The starting design was a 94-residue minibinder that sat with its third and fourth helices against an ACT domain-containing protein from Coriobacteriia.

Target sequence: MESAMIDQLTVCLPNEPGKLAQMSRAMGANNIQIHALMVADTTDFGIIRIVCDRPQDALSLLLGLGYDATLTQVVGIEVSDVPGGLGVLLDHLASADLNVEYAYTCPMGGRTVDIVKVTGEPLAIKLRESGLMMVSAEELCTPRQIV

Starting binder sequence: SNEAVAEEFEALAKKAERGELTVQELFDAFKSLAEFAEKVGAYDSELVTQSRYPQRQIEKAQAAGDEKSVRRFMRAKTRVLRELLNKVKAKLAQ

Backbone model:
């Protein structure tokens, strides 16, 4: 079950111009490729959620630079790239008695993968029996093939 | 019991929401709640991380004598405390 989970980087940043760009440049300078990013704003600070090719290295980098950061376990689910595809996914998760805390899209060279933070007990069994097409962390770390 | 401890944290959360805790009391309350959350299997690393940012801002604001920022980020940390307590209560209700 843990091998099906993806390590998402979660970072808290001030609601100030340029802070996200600064962090992104630091990651780029260390050859960390961002695949997907989501920004959630609170009243008092921003929460940045990132799927990247080297999450453990990214965490070590950001902690060393003084950022408030952690890894969050999420799932990657392949979906059809058609109108309403997210709704079908969300209905499927609800039918499996899984609660969705948040979701966002991670494009993967011709495939559409949704990153989803799910809760439910027992999580591993509910995910396995859901029949959803799970994308592994190893697939996200595979170098992109450019045509 | 775990339920009795959770009720003590509910009382602390309500005091925090009313602005009745000192900075140190709020910091101690969150640390204790996070330890309890870990003990009962409700630890949430995102919420713990979200709590660290307002804590650092409170410390910075106190050093600068910026009372408005202290109050602002006390409210922010209190919201994270409430969220963590809600996850603890949900875990205990299972």
């Amino acid at each position: 079950m843990e091998s099906a989970m993806i390590d998402q980087l979660t970072v808290c940043l001030p609601n100030e111009p340029g802070k996200l760009a600064q962090m992104s440049r630091a990651m780029g300078a260390n050859n960390i490729q961002i695949h997907a990013l989501m920004v959630a704003d609170t009243t008092d600070f921003g929460i940045i959620r990132i799927v990247c090719d080297r999450p453990q290295d990214a965490l070590s980098l950001l902690l060393g630079l003084g950022y408030d950061a952690t890894l969050t376990q999420v799932v990657g689910i392949e979906v059809s790239d058609v109108p309403g595809g997210l709704g079908v996914l969300l209905d499927h998760l609800a039918s499996a008695d899984l609660n969705v805390e948040y979701a966002y899209t991670c494009p993967m060279g011709g495939r559409t993968v949704d990153i989803v933070k799910v809760t439910g007990e027992p999580l591993a069994i509910k995910l396995r029996e859901s029949g959803l097409m799970m994308v592994s962390a190893e697939e996200l770390c595979t170098p992109r093939q450019i045509v | 019991s775990n339920e009795a401890v959770a009720e003590e944290f509910e009382a602390l959360a309500k005091k925090a929401e009313r602005g009745e805790l000192t900075v140190q009391e709020l910091f101690d309350a969150f640390k204790s709640l996070a330890e309890f959350a870990e003990k009962v299997g409700a630890y949430d690393s995102e919420l713990v991380t979200q709590s660290r940012y307002p804590q650092r801002q409170i410390e910075k604001a106190q050093a600068a004598g910026d009372e408005k920022s202290v109050r602002r980020f006390m409210r922010a940390k209190t919201r994270v405390l409430r969220e963590l307590l809600n996850k603890v209560k949900a875990k205990l209700a299972q």

The binder's third helix lay across the target's strands and neighbouring loops, with Ser45, Glu46 and Thr49 on the strands, Gln50, Tyr53 and Pro54 around target Phe45, and Arg56 at target Asp68. The fourth helix faced target Asp44 and Glu101. All structures and outcomes here were computed, and no affinity was measured. Each variant was compared with the baseline, the best design up to that point, and every swap was in the binder.

Glu46Ser/Phe73Glu was predicted to weaken binding. Glu46 had hydrogen-bonded to target Gln8, Thr10, Thr72 and Tyr102 and formed a salt bridge with target Arg49, whereas the short serine only grazed the strands. In the fourth helix, Glu73 gave up the phenylalanine's packing against target Asp44, and binder Arg72 lost its salt bridge to that aspartate. Either swap could have contributed.

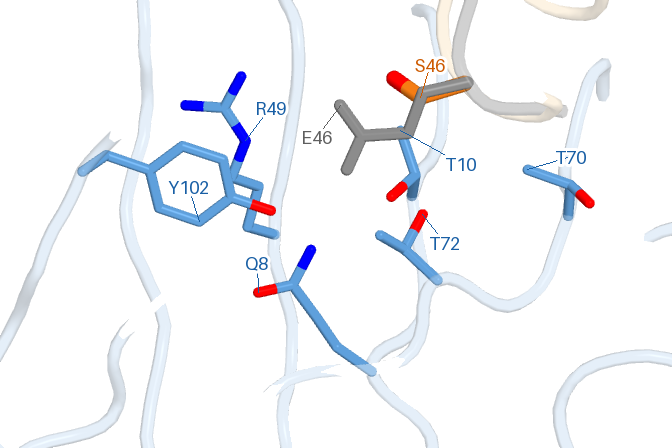
Glu46Ser near target Gln8, Thr10, Arg49, Thr72 and Tyr102, with the old side chain gray, the new one orange and target residues blue. Dashes in these pictures mark polar contacts in a single prediction; the text follows the consensus of the predictions, so the two can differ.

With Arg56Tyr, predicted affinity decreased. The arginine had paired with target Asp68 and hydrogen-bonded to the backbone of target Gly66, while the tyrosine found no lasting partner. This acidic loop probably suits a flexible, positive hydrogen-bond donor better than a neutral ring.

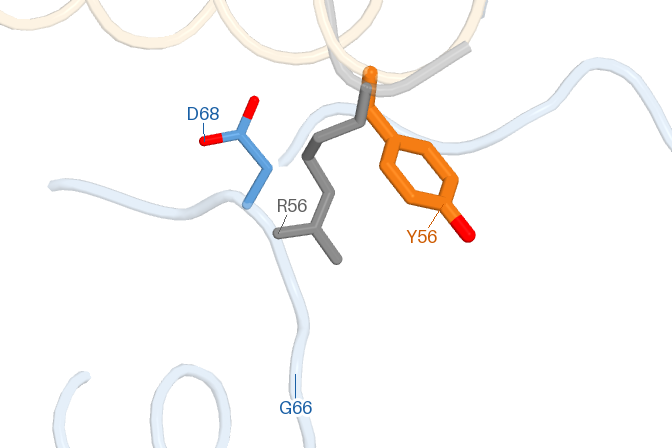
Arg56Tyr beside target Gly66 and Asp68.

Predicted binding was much weaker for Tyr53Lys/Arg72Tyr. The complex could not be modelled reliably, so the new contacts were unknown. The swaps removed a ring that had rested on target Pro14 and Phe45, along with a salt bridge to target Asp44. Lysine seemed a poor match for that nonpolar patch, though its effect was not isolated.

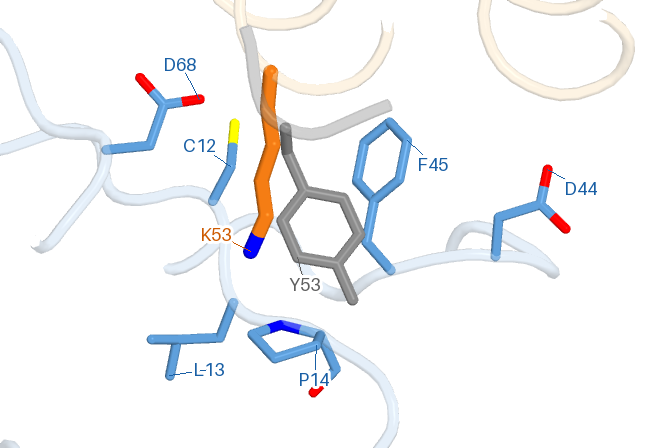
Tyr53Lys with target Pro14, Phe45 and their neighbours.

Glu46Gln/Arg52Leu was predicted to be severely damaging, and it too yielded no dependable binding geometry. Glutamine has glutamate's length but lacks the charge to pair with target Arg49. Since binder Arg52 had only brushed target Asp68, position 46 was the likelier cause.

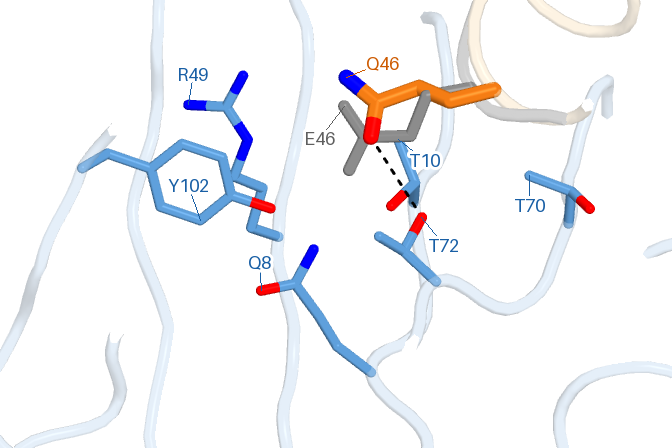
Glu46Gln among target Gln8, Thr10, Arg49, Thr72 and Tyr102.

Glu46Asp was expected to reduce affinity. Aspartate kept the charge but merely packed against target Thr10, without the hydrogen bonds or the salt bridge. Being one methylene shorter, it apparently could not reach those partners, which suggested that charge alone was not enough.

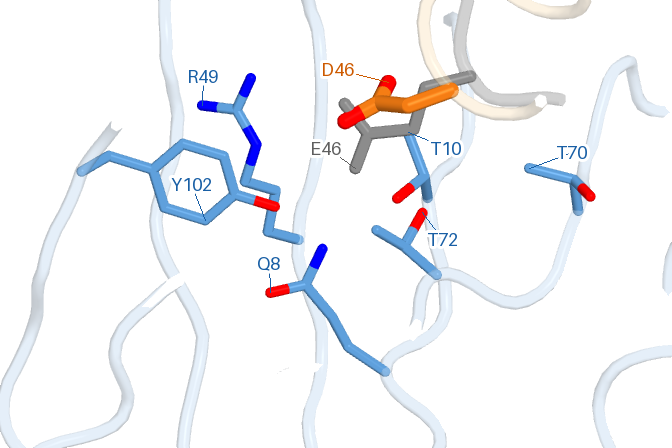
Glu46Asp near target Thr10 and Arg49.

Lys87Arg was predicted to be tolerated, with no real change in binding. The arginine preserved this fourth-helix position's salt bridge to target Glu101, though it came close to the like-charged target Lys117. Elsewhere, binder Tyr53 gained packing on target Cys12, and Glu46 lost its hydrogen bonds to target Gln8 and Thr10. With no net gain, the baseline stayed.

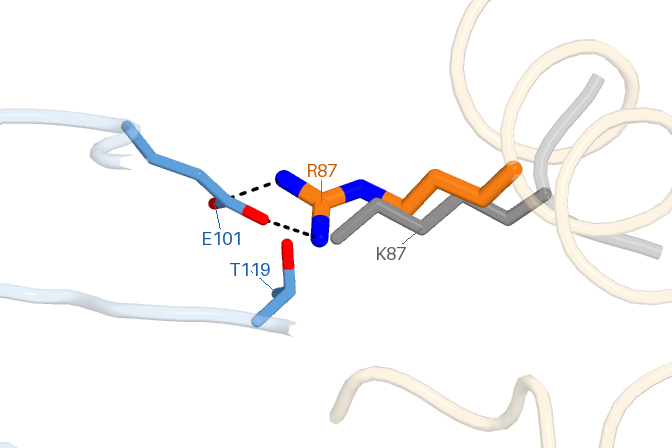
Lys87Arg beside target Glu101 and Thr119.

Arg72Ser/Arg79Lys left predicted affinity essentially unchanged and was not kept. Both arginines had formed salt bridges with target Asp44. Ser72 hardly reached it, but Lys79 maintained the pairing, so a single positive partner may have been enough for this loop.

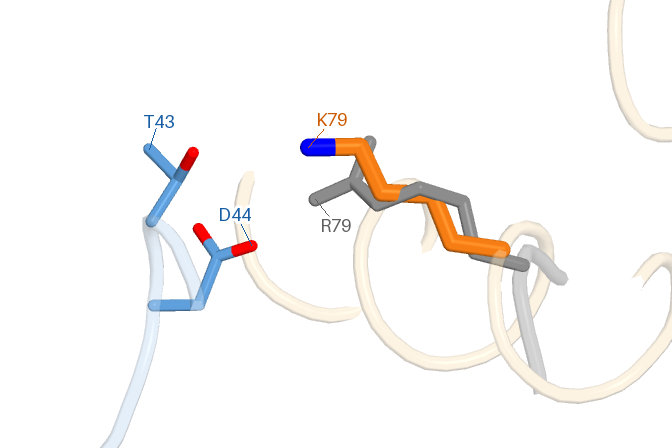
Arg79Lys beside target Thr43 and Asp44.

For Thr49Asp/Arg56Thr, predicted affinity decreased sharply. Binder Thr49 had packed along target Asp68, Ala69 and Thr70; the aspartate touched only Thr70, although it made a hydrogen bond there. Thr56 made no persistent contact, and binder Glu46 lost its hydrogen bonds to target Gln8 and Thr72. Removing a positive charge and adding a negative one near target Asp68 plausibly compounded the damage.

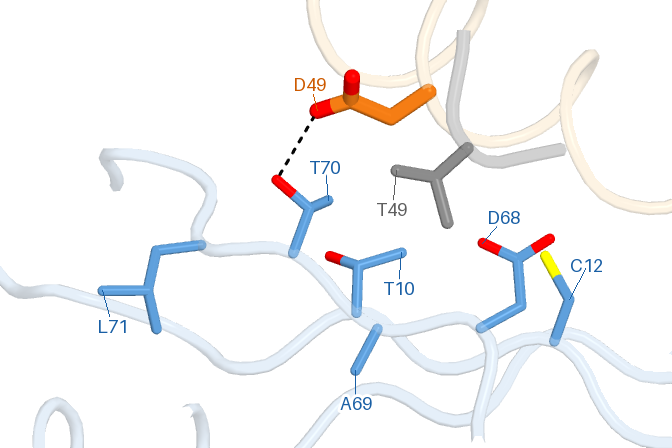
Thr49Asp with target Asp68, Ala69 and Thr70.

Glu46Ser/Tyr53Arg was predicted to weaken binding greatly, and no trustworthy model of the complex emerged. The earlier variant with Ser46 had suffered less, which hinted that replacing the ring on target Pro14 and Phe45 with a charged side chain carried its own cost.

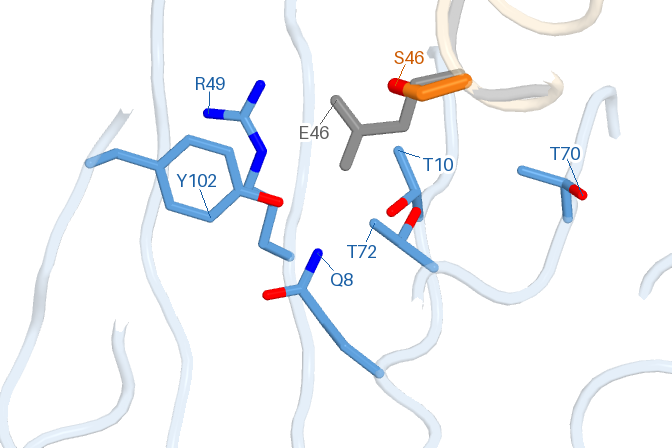
Glu46Ser overlaid on the baseline's pose, near target Thr10, Arg49 and Thr72.

Glu46Leu/Arg56Asn was expected to reduce affinity substantially. Its placement on the target was uncertain. Leucine cannot reproduce the glutamate's polar bonds, and asparagine cannot form a salt bridge with target Asp68, so both ends of the third helix's contact surface presumably lost their hold.

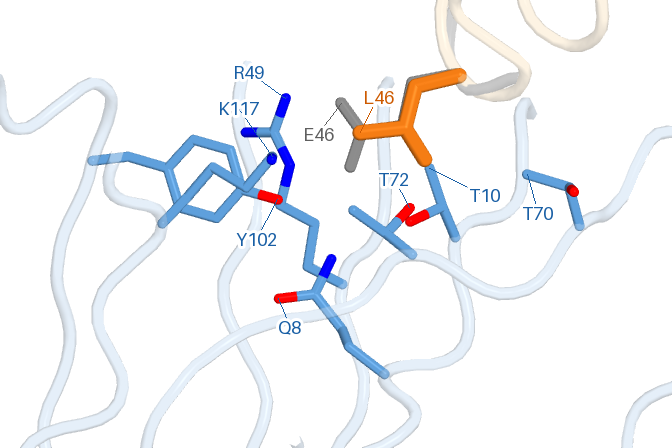
Glu46Leu superimposed on the baseline's pose, among target Gln8, Thr10, Arg49 and Tyr102.

Predicted binding was far weaker with Glu46Arg/Arg56Ala, again without a reliable structure. Reversing the charge at position 46 would be expected to repel target Arg49, while alanine offered nothing to replace the bonds to target Gly66 and Asp68.

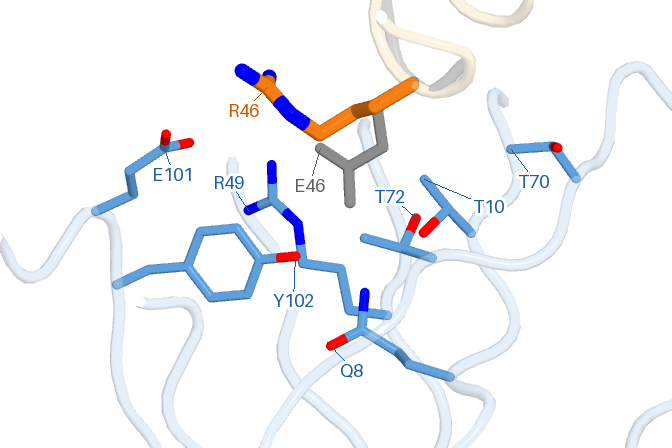
Glu46Arg placed on the baseline's pose, near target Arg49, Glu101 and Tyr102.

Glu46Leu alone was predicted to be highly damaging. It also could not be positioned with confidence, showing that this swap was sufficient for a large loss even with Arg56 present. A hydrocarbon side chain would probably cover the target's polar groups without satisfying them.

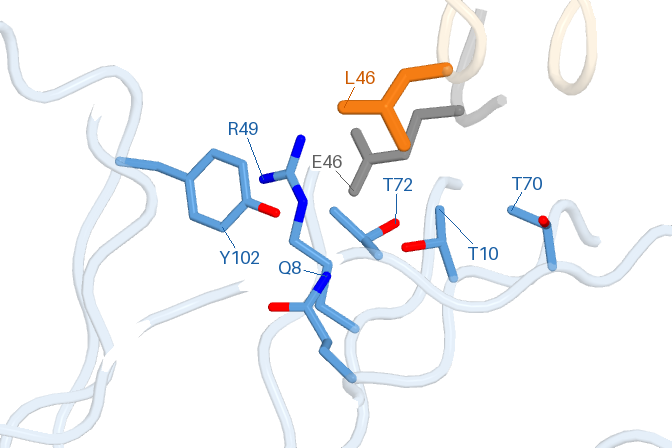
Glu46Leu with target Gln8, Thr10, Arg49, Thr72 and Tyr102.

Ser45Asn/Arg82Gln was predicted to strengthen binding. Like the serine, Asn45 hydrogen-bonded to the backbone of target Leu71, and its longer amide side chain turned a packing contact with target Thr70 into a hydrogen bond. Neither residue at binder position 82 made steady contact with the target. Asn45 was thus the more plausible source of the gain, though it was not tested alone. Both swaps entered the baseline.

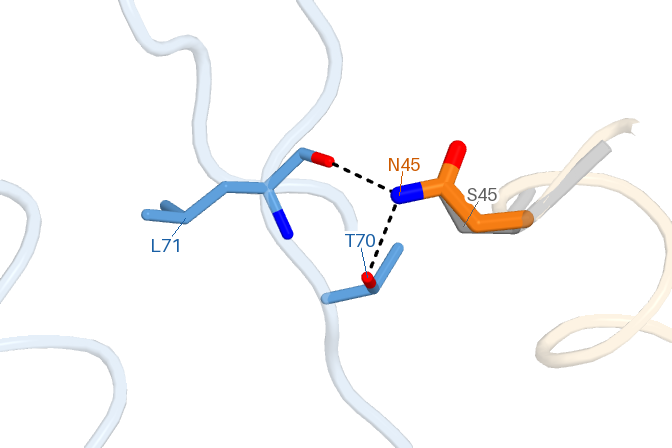
Ser45Asn beside target Thr70 and Leu71.

Lys91Arg made no appreciable difference to predicted affinity and was set aside. Near the end of the fourth helix, the lysine had formed a salt bridge with target Glu121, which the arginine scarcely touched. That peripheral pairing seemed to contribute little.

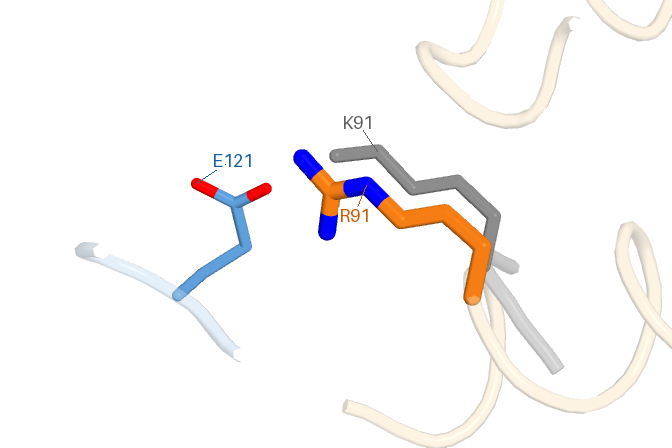
Lys91Arg near target Glu121.

With Pro54Leu, predicted affinity increased greatly. Both residues packed against target Phe45, but leucine offers the ring a larger hydrophobic surface. It also restores the backbone NH that proline lacks, which may have regularised the third helix. Binder Tyr53 gained packing on target Asp68, and Arg72 gained a hydrogen bond to the backbone of target Asp44. Binder Asn45 traded its hydrogen bond with target Thr70 for packing, so that bond was evidently dispensable. This variant became the baseline.

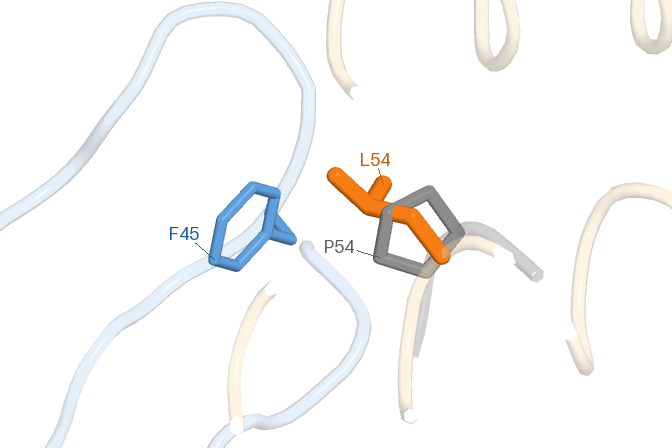
Pro54Leu against target Phe45.

Glu46Asn/Arg72Met was predicted to weaken binding severely. Of the glutamate's partners, the shorter, neutral asparagine retained only target Thr72. Met72 still packed on target Asp44 but could supply neither the salt bridge nor the backbone hydrogen bond. Binder Lys87 also parted from target Glu101. The loss could not be apportioned between the swaps.

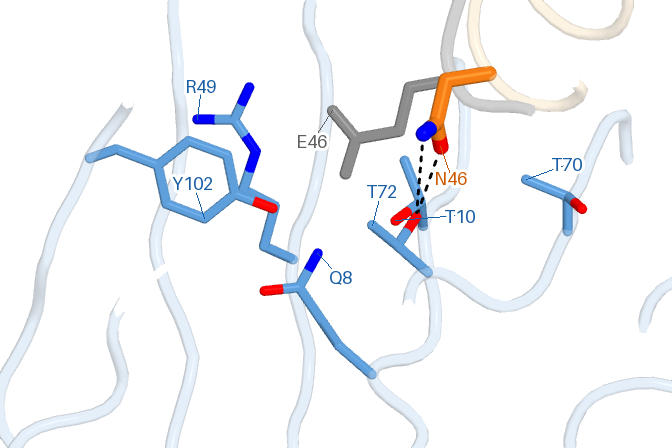
Glu46Asn near target Thr10, Arg49, Thr72 and Tyr102.

Glu46Lys/Phe73Val was expected to reduce affinity by a wide margin. The lysine found a salt bridge with target Glu101 but abandoned all the glutamate's partners, and the smaller Val73 lost contact with target Asp44. Binder Asn45 also lost its hydrogen bond to the backbone of target Leu71. The new ion pair apparently could not make up for these losses.

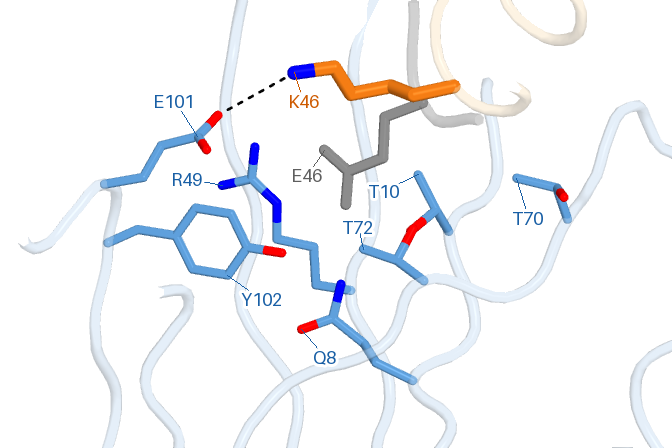
Glu46Lys with target Arg49, Glu101 and Tyr102.

The best design overall carried Ser45Asn/Pro54Leu/Arg82Gln. Its interface was modelled with confidence, and its predicted binding was much stronger than that of the starting design.

Final binder sequence: SNEAVAEEFEALAKKAERGELTVQELFDAFKSLAEFAEKVGAYDNELVTQSRYLQRQIEKAQAAGDEKSVRRFMRAKTRVLQELLNKVKAKLAQ

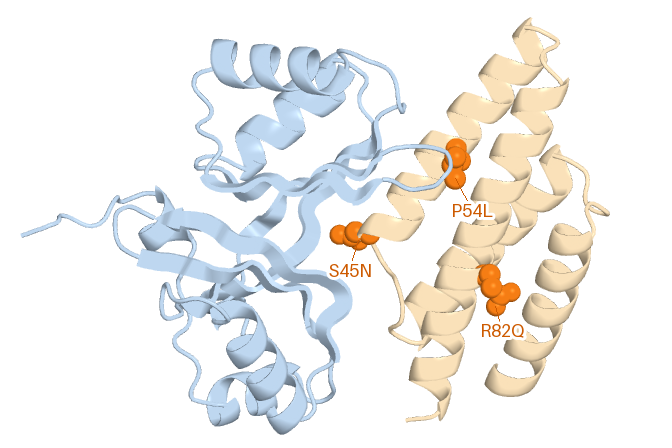
The final complex, with the target pale blue, the binder pale orange and the side chains that differ from the start as orange spheres.

For this target, the predictions favored glutamate at binder position 46, with the length and charge to engage target Gln8, Thr10, Arg49, Thr72 and Tyr102. Every variant that replaced it had weaker predicted binding, even the one with aspartate. They also favored nonpolar cover for the patch around target Pro14 and Phe45, with leucine in place of proline at binder position 54 and, on less direct evidence, tyrosine at 53. Arginine at 56 suited target Asp68, and a small hydrogen-bonding residue at 45, probably best asparagine, suited the backbone of target Leu71.

The fourth helix was more forgiving in the models: lysine or arginine served at 87 and 91, and Arg72 could be spared while position 79 stayed positive for target Asp44. The predictions argued against shortening, neutralising or reversing the charge of Glu46 and against giving up Arg56. More tentatively, because they came only in paired swaps, they disfavored a positive charge at 53 and an acid at 49.